# Redesigning a nanobody against molybdopterin synthase sulfur carrier subunit

The target is a bacterial molybdopterin synthase sulfur carrier subunit: MGIKVLLFAGLRDAAGGDSIELQTAVATVAELRTALRVEFPELATQVFKVAVDHCYAADGQALATGCEIALIPPVSGG

The starting nanobody, numbered sequentially along its chain: QVQLQESGGGLVQPGGSLRLSCAASGDISSIEQLGWYRQAPGHQRELVAVKLRTGRTFYTESVKGRFTISRDNARKMVYLQMNSLKPEDTAVYYCNAEQDRLLLGRIEIYFYWGQGTQVTVSS

Predicted structure:
Amino acid sequence: MGIKVLLFAGLRDAAGGDSIELQTAVATVAELRTALRVEFPELATQVFKVAVDHCYAADGQALATGCEIALIPPVSGG
Amino acid sequence: QVQLQESGGGLVQPGGSLRLSCAASGDISSIEQLGWYRQAPGHQRELVAVKLRTGRTFYTESVKGRFTISRDNARKMVYLQMNSLKPEDTAVYYCNAEQDRLLLGRIEIYFYWGQGTQVTVSS
Repeated sequence: MGIKVLLFAGLRDAAGGDSIELQTAVATVAELRTALRVEFPELATQVFKVAVDHCYAADGQALATGCEIALIPPVSGG
Repeated sequence: QVQLQESGGGLVQPGGSLRLSCAASGDISSIEQLGWYRQAPGHQRELVAVKLRTGRTFYTESVKGRFTISRDNARKMVYLQMNSLKPEDTAVYYCNAEQDRLLLGRIEIYFYWGQGTQVTVSS
């Protein structure tokens, strides 16, 4: 069973859905981010922040079993 | 601020090898994700290889077993050894760093790119 990753805004359009499932085992946010770019080419150059359990998380943060992961694109200003 | 400069590209016959080098300047000790992307004409830029600060490596499937990424943090260098090259490997190769920074309670994401080095695999 992979890791469910929620997508918002333009990332949904890029991936064609509200979520994706990452099959690669990862232990940190940095590993997650990189694995997503490899496993989902449509995300390879997309800019996004990672939220873990509703809080923005830095690349060095460890991922706990069962955490909720979301990818949040940067706010577009006008 | 991180600056990246690639070298080592060129023309090579199928089955040949090249070693790409990327010299980094600025503070890279905190950067988790250093690696290589490539872009062929008419295609989107794609990830090729990343080596994390922890030593874990990631490769796109089409290069596994043929390409090897290495990282020398003390010398501020990233390398890509490319063996068994195929015409489909023809592209501009870019060194890349991705950095998150916490600034005033906000995480900011920075992508840093080199200028690119051309790799051409042709008879």

Nothing here was measured in a lab: all structures and effects on binding are computed predictions.

Mutant 1. Thr54Val + Ile109Val ranked far lower than the starting design and had no reliable binding pose. The nanobody's Thr54, in CDR2, had only grazed the target's Glu31, while Ile109, in CDR3, had packed against the target's Val47 and Lys49. Losing a hydroxyl near an acid or trimming a hydrophobic contact could each be costly.

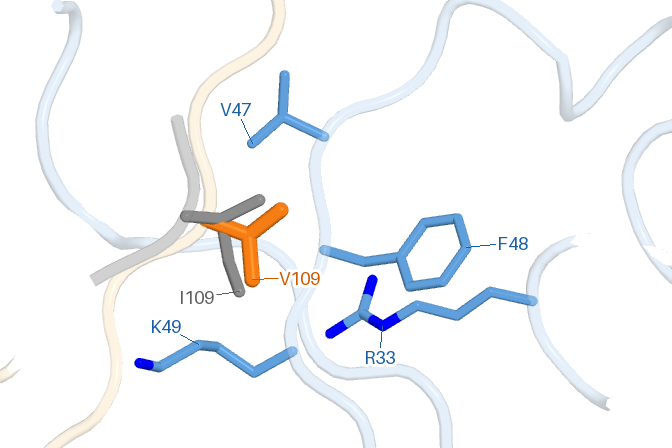
Ile109Val near the target's Val47 and Lys49, with the old side chain in gray, the new one in orange and target residues in blue. Each close-up shows one of several predicted models, with close polar atoms joined by dashes; the text follows the consensus of the predictions, so the two can differ.

Mutant 2. Glu98Gly + Phe111Leu was predicted to destabilize the complex severely. In CDR3, Glu98 had formed salt bridges with the target's Arg33 and Arg37, and Phe111 had rested on the target's Arg37 and Thr45. Glycine cannot pair with either arginine and leucine offers less surface, which may be why no convincing pose emerged.

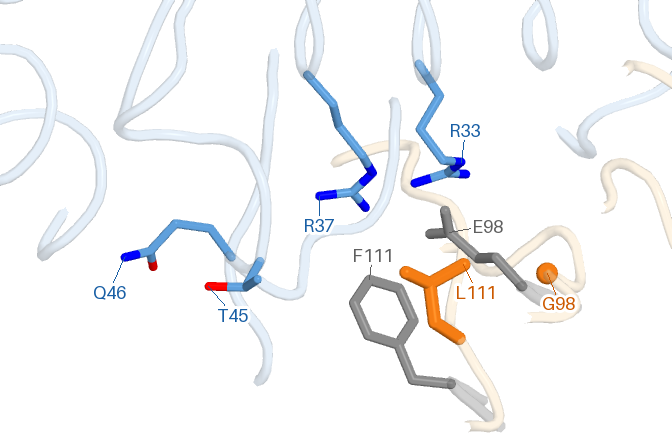
Glu98Gly + Phe111Leu overlaid on the earlier pose, near the target's Arg33, Arg37 and Thr45.

Mutant 3. With Ile109Val + Phe111Met, predicted binding was stronger, and this became the best design so far. Val109 kept the target's Val47 and Lys49 as partners and added Arg33. Met111 retained the target's Arg37 and Thr45 and also reached Val47, perhaps because a flexible chain fits there better than a rigid ring. The nanobody's Glu108 gained a salt bridge to the target's Lys49. Since valine was acceptable at 109 here, Thr54Val became the likelier problem in mutant 1.

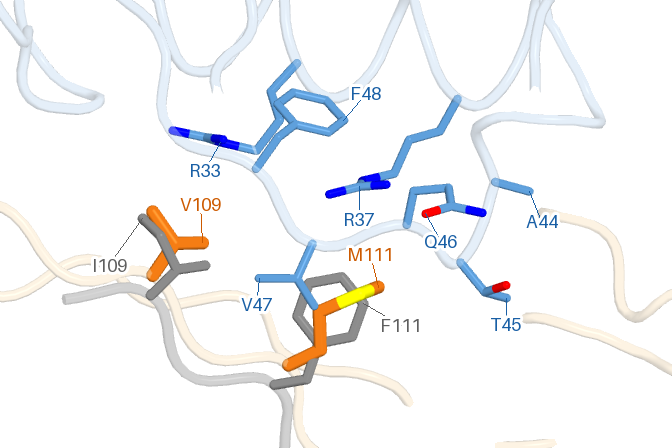
Ile109Val + Phe111Met beside the target's Arg33, Arg37, Thr45 and Val47.

Mutant 4. Ile107Leu + Val109Ile ranked about level with mutant 3, which stayed in place. Leu107 preserved the backbone hydrogen bond to the target's Lys49 and the packing on Tyr56 and Ala57, but lost Ala58. Ile109 gave up the target's Arg33. These contacts seem dispensable, hinting that Met111 mattered more than Val109 in the previous gain.

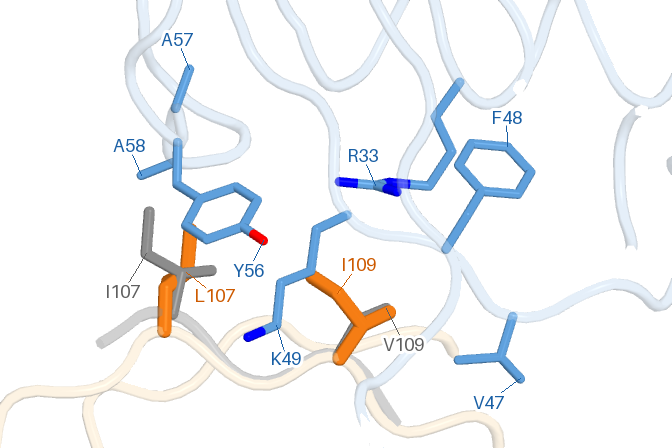
Ile107Leu + Val109Ile with the target's Val47, Lys49, Tyr56 and Ala57.

Mutant 5. Tyr59Ser + Arg106Glu left predicted binding essentially unchanged and was not kept. The nanobody's residue 59, in CDR2, only brushed the target's Val38 as either tyrosine or serine. Arg106, in CDR3, had sat near the target's similarly charged Lys49. Reversing that charge might have helped, but the glutamate found no lasting partner.

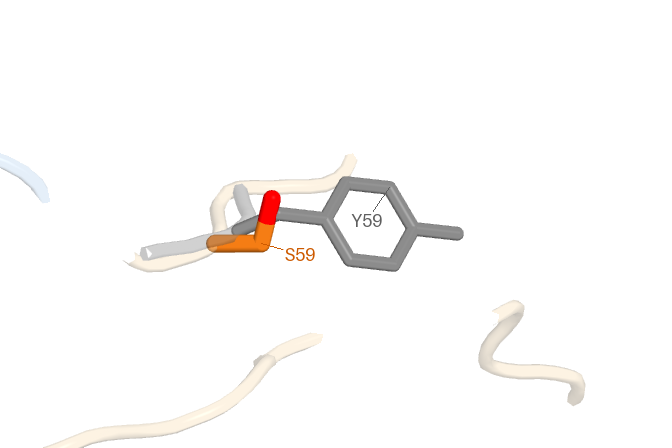
Tyr59Ser, with no target residue near enough to be drawn.

Mutant 6. Predicted binding was much weaker for Phe58Gln + Glu108Gln, whose placement on the target was uncertain. Phe58, in CDR2, had lain against Glu31, Thr34 and Ala35 on a target helix, and Glu108 had paired with the target's Lys49. The glutamines removed both an aromatic face and a charge, so either loss could be responsible.

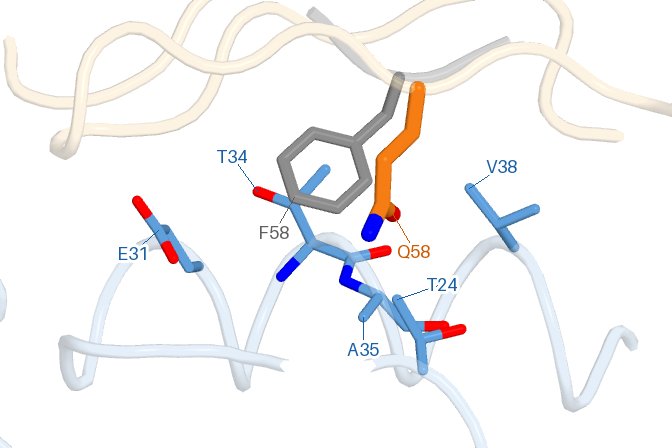
Phe58Gln overlaid on the earlier pose, by the target's Glu31, Thr34 and Ala35.

Mutant 7. Gln33Ala + Thr54Asn was predicted to stabilize the complex, and it replaced mutant 3 as the best design so far. Gln33, in CDR1, had hydrogen-bonded to the target's Asp59 and the backbone of Ala30, whereas alanine just skimmed Thr34. Thr54 had lacked a steady partner, but Asn54 hydrogen-bonded to the target's Glu31, a natural match of amide donor and acid. That bond may have outweighed those lost, or the smaller alanine may have eased the fit.

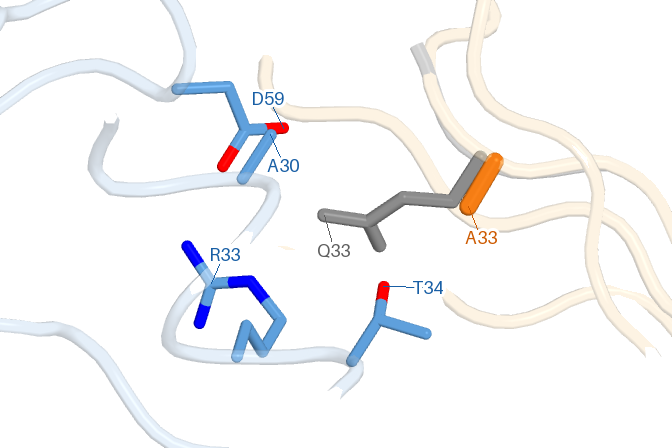
Gln33Ala near the target's Ala30, Thr34 and Asp59.

Mutant 8. Arg56Leu + Val109Phe fell far below mutant 7 in the ranking, with no dependable pose. Arg56, in CDR2, had packed and formed a salt bridge with the target's Glu31 while hydrogen-bonding to the backbone of Ala25. Leucine can supply neither polar interaction. Phenylalanine may also have been too bulky for valine's place among the target's Arg33, Val47 and Lys49.

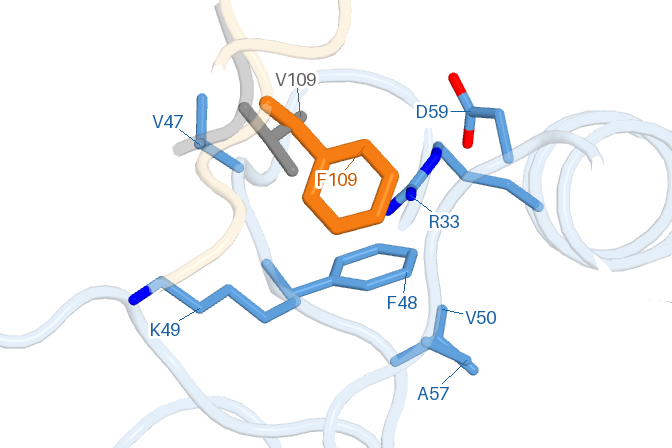
Val109Phe overlaid on the earlier pose, among the target's Arg33, Val47 and Lys49.

Mutant 9. For Val50Asn + Ile107Trp, the prediction was much weaker binding and no settled pose. Val50, in CDR2, had packed on the target's Thr34, a snug contact that may not suit a polar amide. Ile107 had lain along the target's Tyr56, Ala57 and Ala58, where a large indole could have disturbed its backbone hydrogen bond to Lys49.

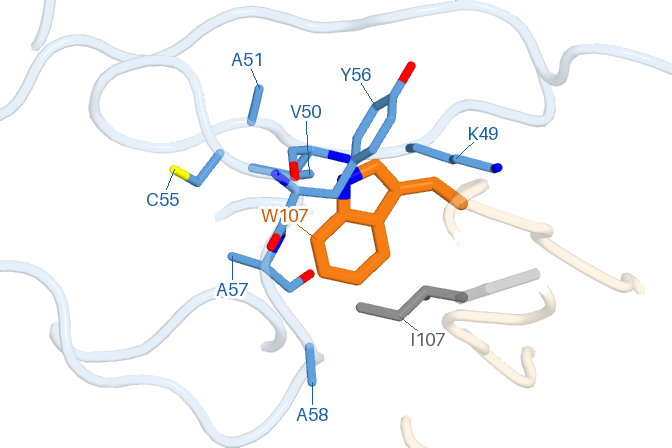
Ile107Trp overlaid on the earlier pose, near the target's Lys49, Tyr56, Ala57 and Ala58.

Mutant 10. Phe58Ile + Tyr59Leu ranked far lower and could not be placed with confidence. The nanobody's Tyr59 hardly met the target's Val38 and had already tolerated serine, so suspicion fell mainly on position 58. Isoleucine is hydrophobic, but its branched shape probably cannot cover the target's Glu31, Thr34 and Ala35 as a flat ring does.

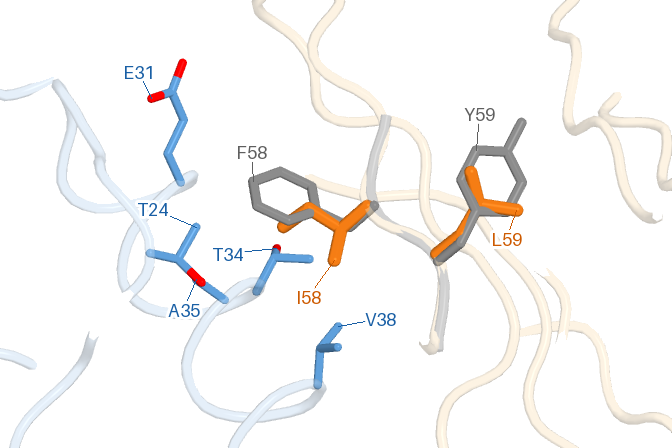
Phe58Ile + Tyr59Leu overlaid on the earlier pose, with the target's Glu31, Thr34, Ala35 and Val38.

Mutant 11. Leu52Phe + Arg106Ser was predicted to destabilize the complex greatly. Residue 106 had no steady contact before or after. In CDR2, Phe52 kept leucine's contacts with the target's Ala30 and Glu31 and added Thr34, but the wider interface shifted. The nanobody's Tyr37 lost its hydrogen bond to the target's Ala44 backbone and its packing on Thr45, and the nanobody's Glu32 left the target's Ala30. The nanobody's Glu98 also came close to the target's Asp59, another acid. The larger ring may have tilted the binder, at a cost that new packing by its Leu47 and Phe58 did not repay.

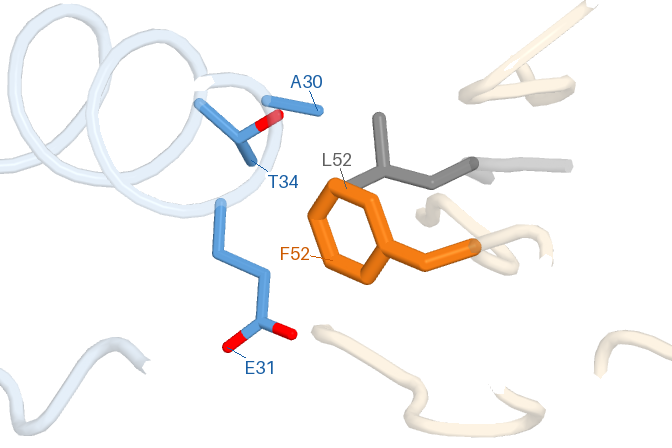
Leu52Phe beside the target's Ala30, Glu31 and Thr34.

Mutant 12. Arg56Tyr + Phe58Ser gave far weaker predicted binding and no trustworthy pose. Both original CDR2 residues had pressed on the target's Glu31. Tyrosine lacks arginine's charge, and serine is too short to span the target's Thr34 and Ala35, so the pair probably undid much of the hold on this helix.

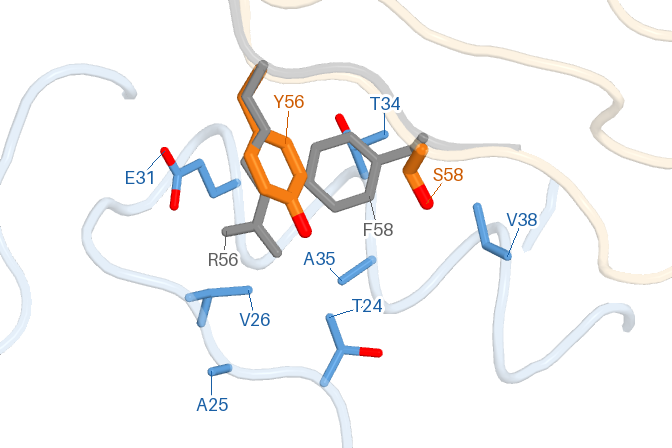
Arg56Tyr + Phe58Ser overlaid on the earlier pose, near the target's Ala25, Glu31, Thr34 and Ala35.

Mutant 13. Arg106Leu + Val109Ile ranked much the same as mutant 7, which remained the best design so far. Leu106, like the arginine, made no persistent contact, and Ile109 met the target's Arg33, Val47 and Lys49 just as valine had. This further sign of tolerance at 106 pointed to Leu52Phe as the likelier cause of mutant 11's drop.

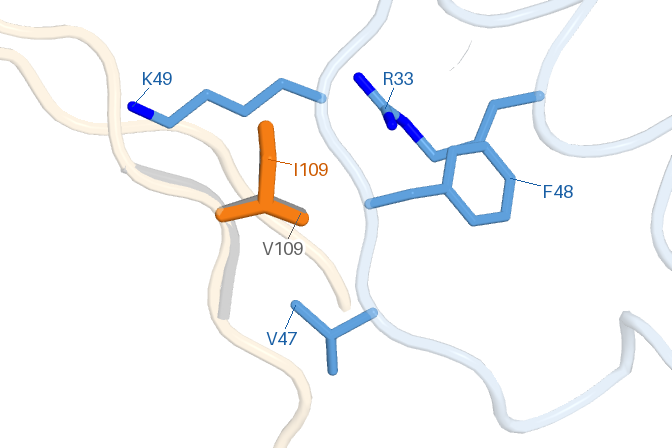
Val109Ile among the target's Arg33, Val47 and Lys49.

Mutant 14. With Leu52Trp + Tyr59Lys, the ranking dropped sharply and the pose became unreliable. Leu52 had fitted against the target's Ala30 and Glu31, while Tyr59 was only at the fringe, near the target's Val38. Tryptophan is even larger than phenylalanine, so crowding at 52 was a plausible cause, though the lysine may have contributed.

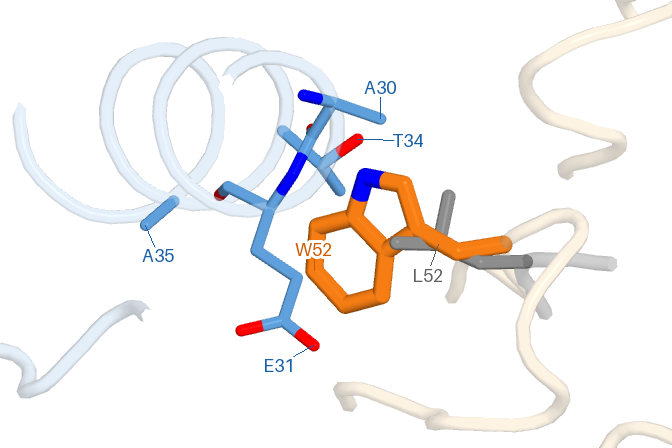
Leu52Trp overlaid on the earlier pose, by the target's Ala30, Glu31 and Thr34.

Mutant 15. Asn54His + Phe58Leu was predicted to destabilize the complex markedly, leaving no clear pose. Histidine may not reproduce the geometry of Asn54's hydrogen bond to the target's Glu31. Leucine, like isoleucine before it, kept position 58 hydrophobic but gave up the ring that had covered the target's Glu31, Thr34 and Ala35.

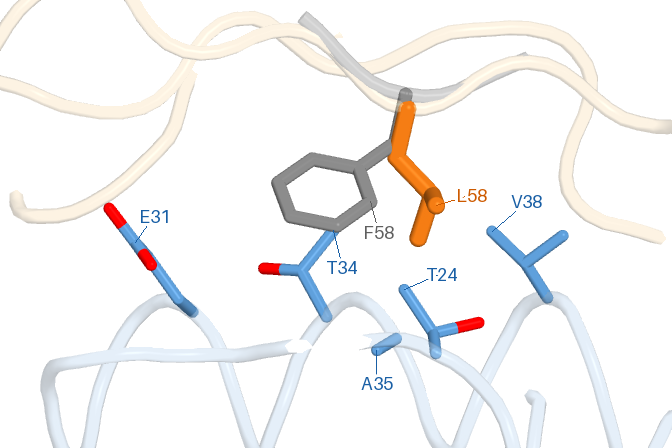
Phe58Leu overlaid on the earlier pose, against the target's Glu31, Thr34 and Ala35.

Mutant 16. Predicted binding was far weaker with Phe58Ser + Arg106Ser, and the pose was again in doubt. The nanobody's Arg106 had no stable partner, and glutamate and leucine had both been tolerated there. That made the loss of Phe58's packing on the target helix the most likely explanation.

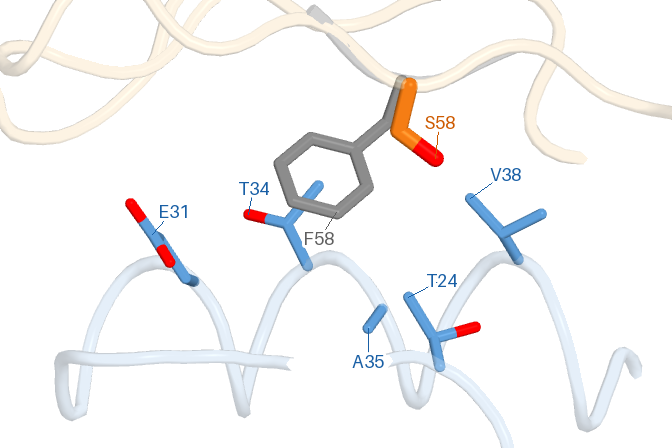
Phe58Ser overlaid on the earlier pose, near the target's Glu31, Thr34 and Ala35.

Mutant 17. Phe58Glu + Val109Met ranked far lower and yielded no credible pose. Glutamate replaced the ring with a negative charge where Phe58 had met the target's Glu31, inviting repulsion. Methionine is also longer than the valine that had nestled among the target's Arg33, Val47 and Lys49, but its own effect could not be separated out.

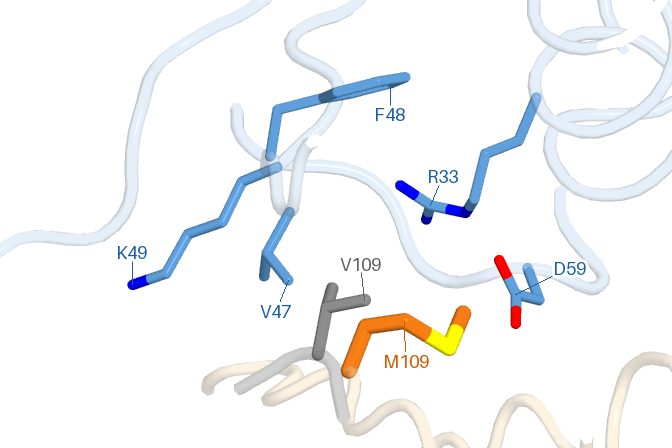
Val109Met overlaid on the earlier pose, with the target's Arg33, Val47 and Lys49.

The best design overall was mutant 7, carrying Gln33Ala + Thr54Asn + Ile109Val + Phe111Met. It ranked far higher than the start, and its interface was predicted with confidence.

Its sequence: QVQLQESGGGLVQPGGSLRLSCAASGDISSIEALGWYRQAPGHQRELVAVKLRNGRTFYTESVKGRFTISRDNARKMVYLQMNSLKPEDTAVYYCNAEQDRLLLGRIEVYMYWGQGTQVTVSS

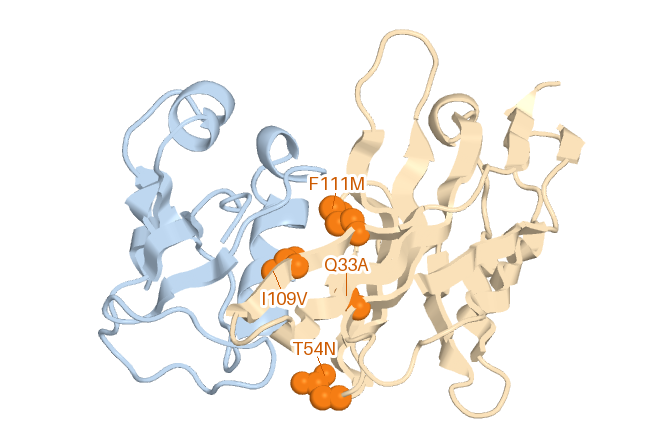
The final complex, with the target in pale blue, the nanobody in pale orange and the changed side chains as orange spheres.

The predictions favor a close fit of CDR2 to the target helix bearing Glu31, Thr34 and Ala35. That means phenylalanine at binder position 58, since every mutant replacing it ranked far lower, and moderately sized hydrophobic residues at 50 and 52. They also favor an arginine at 56 and an asparagine at 54 to engage the target's Glu31, with alanine accepted at binder position 33.

In CDR3, the favored pattern is acidic Glu98 facing the target's Arg33 and Arg37, and Glu108 facing its Lys49. Between those salt bridges lies aliphatic packing: isoleucine or leucine at 107, valine or isoleucine at 109, and methionine at 111. The framework's Tyr37 adds a hydrogen bond to the target's Ala44 backbone, while binder positions 59 and 106 appear to have room for variation.

The predictions argue against large rings at binder positions 52, 107 and 109, against valine at 54, and against removing the charge at 56, 98 or 108. Because every mutant carried two changes, these preferences for single positions remain inferences.